Mutating a minibinder against the acetyltransferase EpsM

The starting design is an 84-residue minibinder that rests two helices against a loop of its target, the acetyltransferase EpsM from Flavobacteriales. All structures and effects on binding here are computed, so they are plausible estimates and not measurements.

The target sequence: MVLFGASGHAKPIIDIALLRGEEVELIYDDNPKCSHIFGIPVEKCNGIFPLHKKCVISIGNNHVRRKIVERLNFNYISLIHPNAVISCYSEVGVGTVIMANAIVNPAAQIGRHCIINTAAVVEHDCIIDDYVHISPNAALAGGVKIGENTHIGIGACIIQGVKVGKNCIVGAGTVIIRDVPDNCTVVGNPARIIRSE

The starting binder: GSEERERAKRNFLRDLGDFFRLLKVYERIGKLLREEAEDHIRNPNNSGEKKRKFRKFVSDFFEDLIDIFERADDLERQLERLLQ

Folding the sequences together gives this model.
């Protein structure tokens, strides 16, 4: 398989691939800063590549990850850490990475090219749209909905049934107890909007 | 449910559009392969390394064709499920 993105985020993804017995043969990047990561060669991508190669985008920024997918026709796959606990009644979209000790409970629906990061909890009946990043140790209660491109910060908590809109940024440790509109930045306990648009 | 069927319709239309874009990329790669093949025909004394890289390029190109057929089959299966 190959990765796109020679960043720090590539390192835990390489670790998952190794644990699952998948060989990462090459890391593509638009602007390489190094020649190798863990002995794996890094090469500049010129838009021409083997189309059949299994690929994961190893870039944490949601917008950057989305733009790469829109530009490049890799054979995207999902990649799930062996110690993640994923219900057989859940769905996980292509390109999504699920890190160590993350939990995805029954009837949860996770979109494409998401990051469900270390020890994150996605409870039953959650709906997570495409290009969402659920940061380490974040906890989403039952029936929570997260709009496309939204970033849920490290250690944030969201109570049952809440909807968080598209293109939102939820600050670290934020406690969300009400719906959040699209294009908002929220922080605090309880959450307050500090920026909109 | 109804939500699952609507999502499946959106996914199908997106995947179909992506497939047409994939075909355009494959054609562009084919033009590069043709140029590289012409170079090897005109220069039979190209280095062993250059010949090895070209053989890999050809191998990847035809593997890409197999992947394209698999993606087309998946699209047909998606459409059949939507038409039930």

The binder's first helix lays hydrophobic side chains against target Ile48 and Leu51, while its second presents mostly acidic ones to target Pro50, Leu51 and His52. Each mutant is made from, and compared with, the best design so far, called the template.

1. True or false: relative to the starting template, Glu63Asp would favor binding. False; it is predicted to disfavor it. Glu63, on the binder's second helix, lies against target His52. Aspartate keeps the charge but is one carbon shorter and may not reach, though the mutant cannot be placed reliably enough to tell.

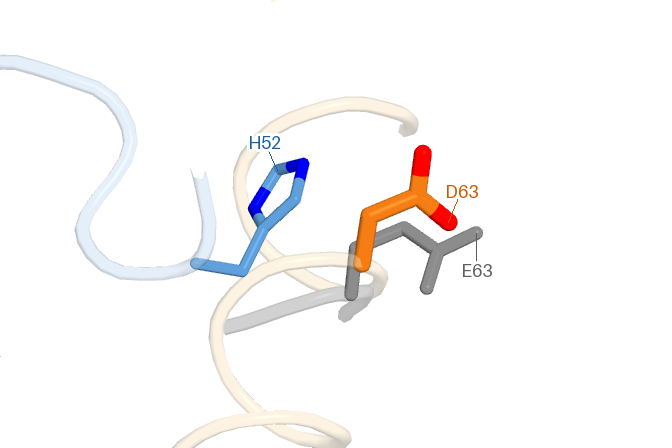
Glu63Asp overlaid on the template's pose near target His52, with the old side chain gray, the new one orange and target residues blue. In every panel, a dashed line is a polar contact in that particular model; the text goes by what most predictions agree on, which may be fewer bonds.

2. Is Leu32Glu worth synthesizing if the goal is tighter binding? No, it is expected to bind worse. Leu32, on the binder's first helix, meets target Ile48, and the mutant finds no dependable position. A charged group is probably a poor partner for that greasy side chain.

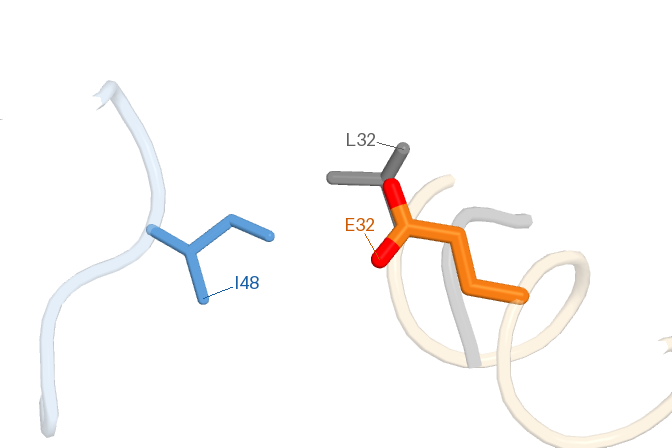
Leu32Glu beside target Ile48.

3. Is the combination of Arg7Met, Asp60Leu, Glu63Gln and Arg71His affinity-enhancing, affinity-reducing or neutral? Affinity-reducing, by prediction. In the template, binder Arg7 hydrogen-bonds to target Gln109, binder Asp60 and Glu63 touch target His52, and binder Arg71 bonds to the backbone of target Leu51. The mutant's contacts are uncertain, and no single mutation can be blamed.

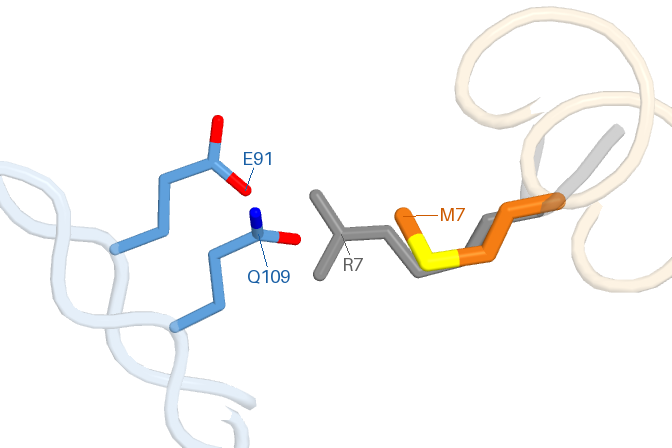
Arg7Met overlaid on the template's pose, with target Glu91 and Gln109.

4. Do Arg28Asn and the template bind about equally? No, the mutant is modelled as binding worse. Arg28, on the binder's first helix, only grazes target Gly47 and Ile48. The mutant has no clear binding position, and such light contacts do not explain why.

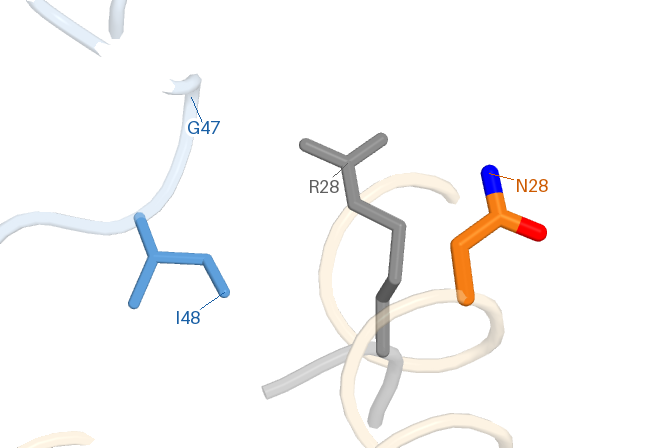
Arg28Asn near target Gly47 and Ile48.

5. True or false: Asp64Thr would boost affinity. False; predicted affinity goes down. Asp64, on the binder's second helix, sits against target Pro50 and Leu51, hydrogen-bonding to the backbone of Leu51 and His52 and to the His52 side chain. Threonine's lone hydroxyl probably cannot sustain that network, and the mutant's placement is unresolved.

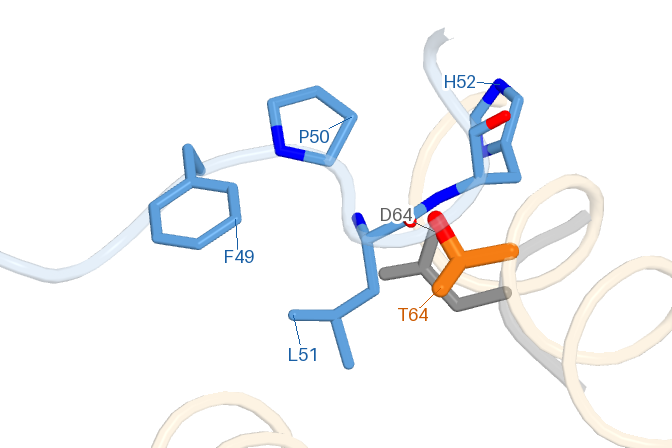
Asp64Thr overlaid on the template's pose, with target Phe49, Pro50, Leu51 and His52.

6. Would Leu83Met favor binding relative to the template? No, it is computed to weaken it. Leu83, at the end of the binder's second helix, makes no lasting contact with the target. The mutant docks unconvincingly, for reasons the contacts do not reveal.

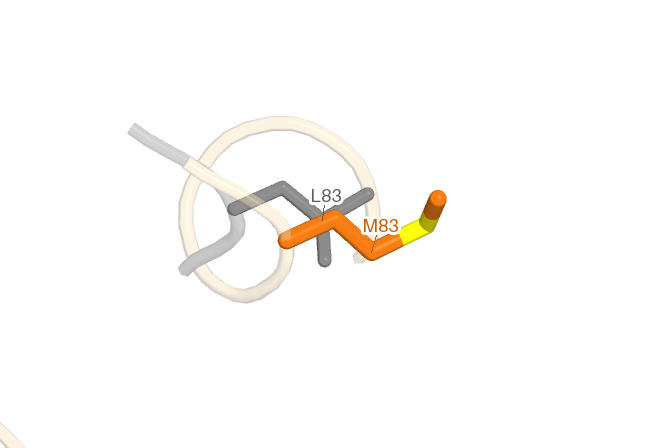
Leu83Met overlaid on the template's pose, with no target residue near enough to draw.

7. Is Asp60Ser worth making for a tighter grip? No, the prediction is weaker binding. Asp60, on the binder's second helix, leans on target Pro50 and His52. Serine may be too small to do the same, although the mutant's position is uncertain. The starting design remains the template.

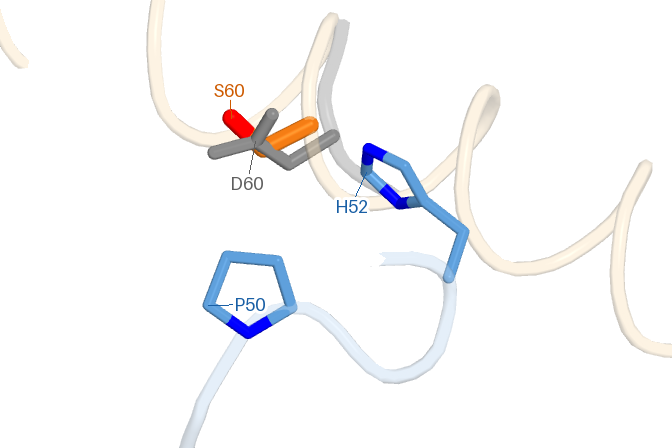
Asp60Ser overlaid on the template's pose, with target Pro50 and His52.

8. How would you categorise Val25Ser: enhancing, reducing or neutral? It is predicted to enhance affinity. Val25, on the binder's first helix, touches target Leu51. Serine keeps that contact and adds a hydrogen bond to target Asn73. This apparently outweighs losses elsewhere: binder Arg21 gives up its bond to the backbone of target Glu70, and binder Leu22 and Ile29 part from target Asn73 and Ile48, respectively. This mutant becomes the template.

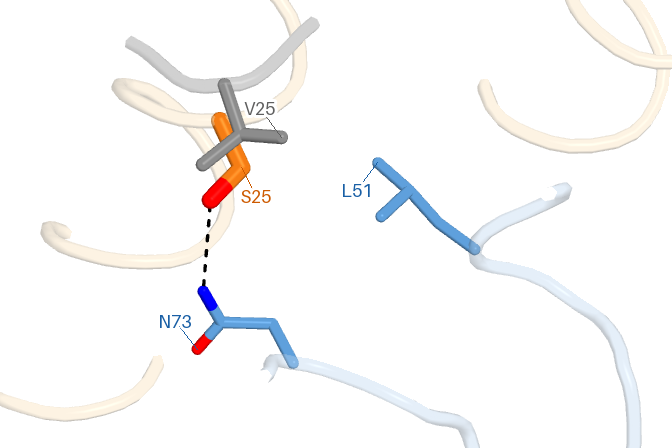
Val25Ser with target Leu51 and Asn73.

9. Ser25Trp and the new template bind about equally: true or false? False; the mutant is expected to bind far worse. It removes the hydroxyl that bonds to target Asn73, and no trustworthy arrangement emerges. The space beside target Leu51 is probably too tight for an indole ring.

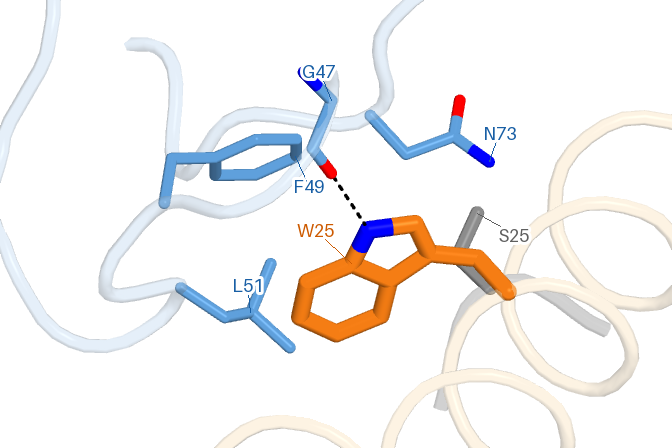
Ser25Trp with target Gly47, Phe49, Leu51 and Asn73.

10. Would Asp64Arg boost affinity? No, computed affinity falls sharply. The binder's aspartate is well suited to accepting hydrogen bonds from the backbone of target Leu51 and His52. Arginine is long, positive and a donor, which may be why the mutant never settles into a clear position.

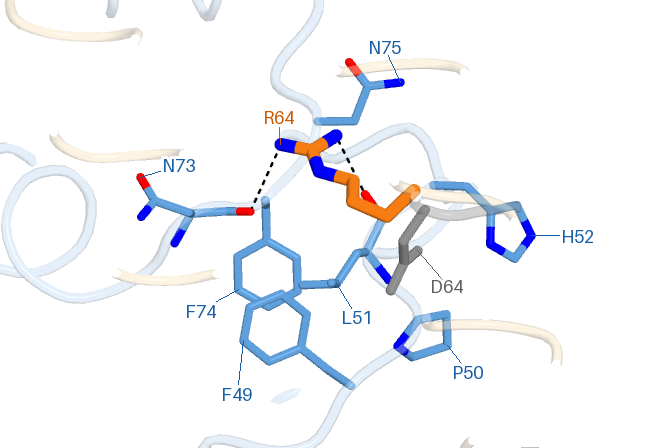
Asp64Arg with target residues including Pro50, Leu51 and His52.

11. True or false: relative to the template, Asp67Tyr would favor binding. True, and the predicted gain is large. Asp67, on the binder's second helix, touches only target His52. Tyrosine spreads across target Leu51, His52 and Asn75 and hydrogen-bonds to Asn75. Its ring plausibly covers surface that aspartate leaves open. Tyr67 joins Ser25 in the template.

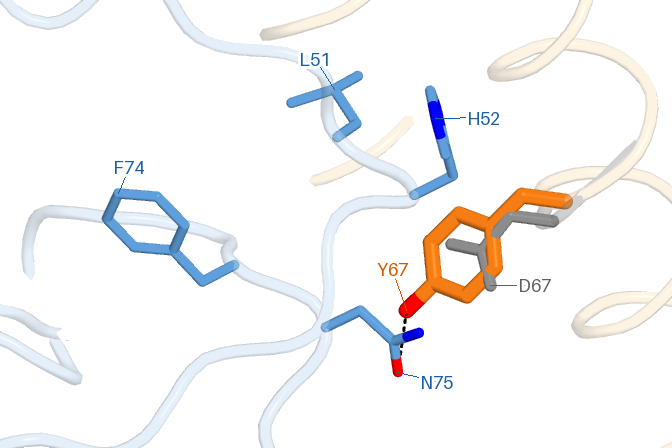
Asp67Tyr with target Leu51, His52, Phe74 and Asn75.

12. Is Asp64Phe worth synthesizing for tighter binding? No, it is predicted to bind far worse. A phenyl ring cannot make the aspartate's hydrogen bonds to target Leu51 and His52, and the mutant has no reliable fit. With threonine and arginine also losing here, the site seems to need a compact hydrogen-bond acceptor with a negative charge.

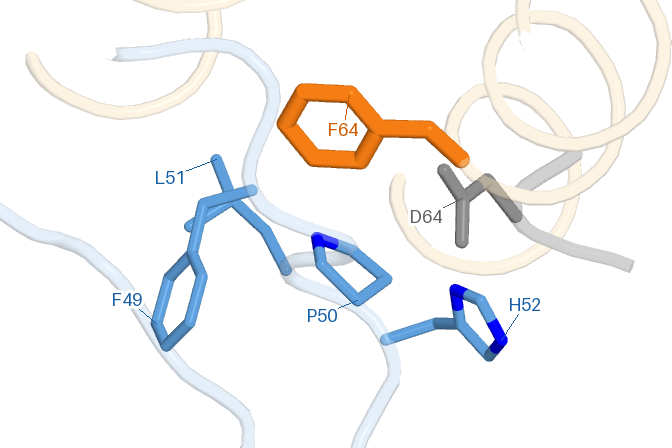
Asp64Phe with target Phe49, Pro50, Leu51 and His52.

13. Taken together, do Arg21Trp, Tyr26Leu, Phe57Gln and Tyr67Trp enhance affinity, reduce it or leave it level? They are modelled as enhancing it. On the binder's first helix, Arg21 hydrogen-bonds to target Asn73; tryptophan keeps only the backbone bond but lies along target Glu70, Arg71, Leu72 and Asn73. Binder Leu26 touches target Leu51, as the tyrosine does. On the second helix, Gln57 reaches target Ile48 where phenylalanine has no regular partner, and Trp67 keeps tyrosine's packing without the bond to target Asn75.

The binder also shifts, bringing its Ile29 against target Ile48 and Phe49 and its Leu32 against target Gly47, while its Arg14 leaves the like-charged target Arg112. Broader packing and less repulsion may both help, but no one mutation can take the credit. All four enter the template.

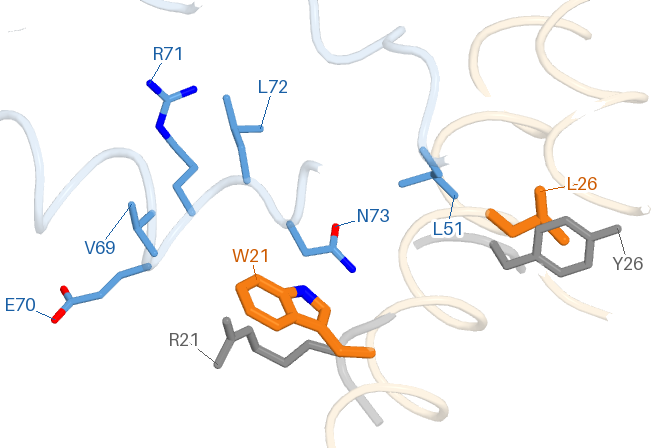
Arg21Trp and Tyr26Leu with target Leu51 and Val69 through Asn73.

14. Do the Trp67Tyr mutant and the template bind about equally? Yes, according to the prediction. Both rings cover target Leu51, His52 and Asn75. Tyrosine regains the hydrogen bond to Asn75, while binder Asp60 loses a salt bridge to target Lys53. The shared aromatic packing seems to be what counts. The template keeps Trp67.

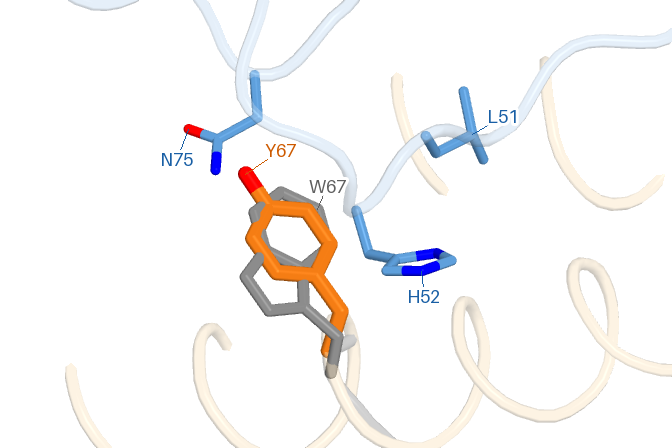
Trp67Tyr with target Leu51, His52 and Asn75.

15. True or false: Lys53Arg, on the binder's second helix, would boost affinity. False; computed affinity stays about level. Both side chains form a salt bridge with target Glu43, so either positive group appears to serve. The template keeps its lysine.

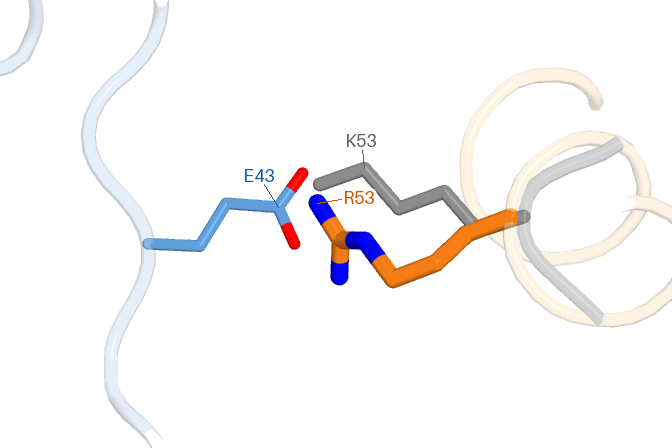
Binder Lys53Arg with target Glu43.

The best design overall is mutant 13, which carries Arg21Trp, Val25Ser, Tyr26Leu, Phe57Gln and Asp67Trp relative to the start. It is predicted to bind far better than the starting design, with a confidently modelled interface.

Its sequence: GSEERERAKRNFLRDLGDFFWLLKSLERIGKLLREEAEDHIRNPNNSGEKKRKFRKQVSDFFEDLIWIFERADDLERQLERLLQ

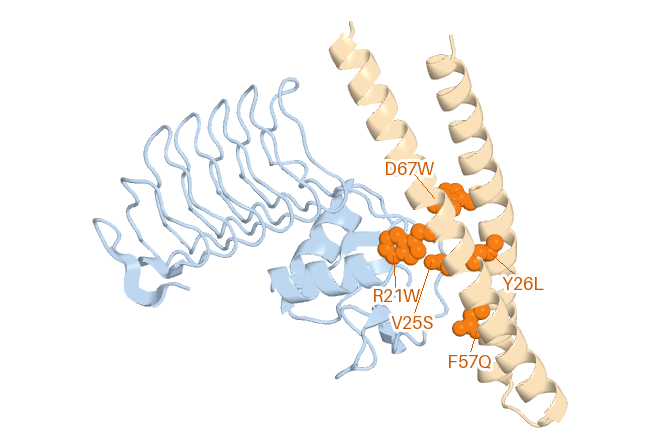
The final complex, with the target pale blue, the binder pale orange and side chains that differ from the start as orange spheres.

The predictions favor a binder that grips the target loop from Ile48 to His52 with both hydrogen bonds and hydrophobic packing. On the second helix, that means Asp64 bonding to the loop's backbone, Asp60 and Glu63 beside target His52, and tyrosine or tryptophan at position 67. Lysine or arginine at binder position 53 can pair with target Glu43. On the first helix, they favor a small, polar serine at 25 facing target Asn73, with hydrophobic residues at 22, 26, 29, 32 and 33 around target Ile48 and Leu51. Binder Trp21, Leu26 and Gln57 are supported only as a group. The main things to avoid are replacing the binder's Asp64, shortening its side chains at 60 or 63, adding bulk at 25 and putting a negative charge at 32.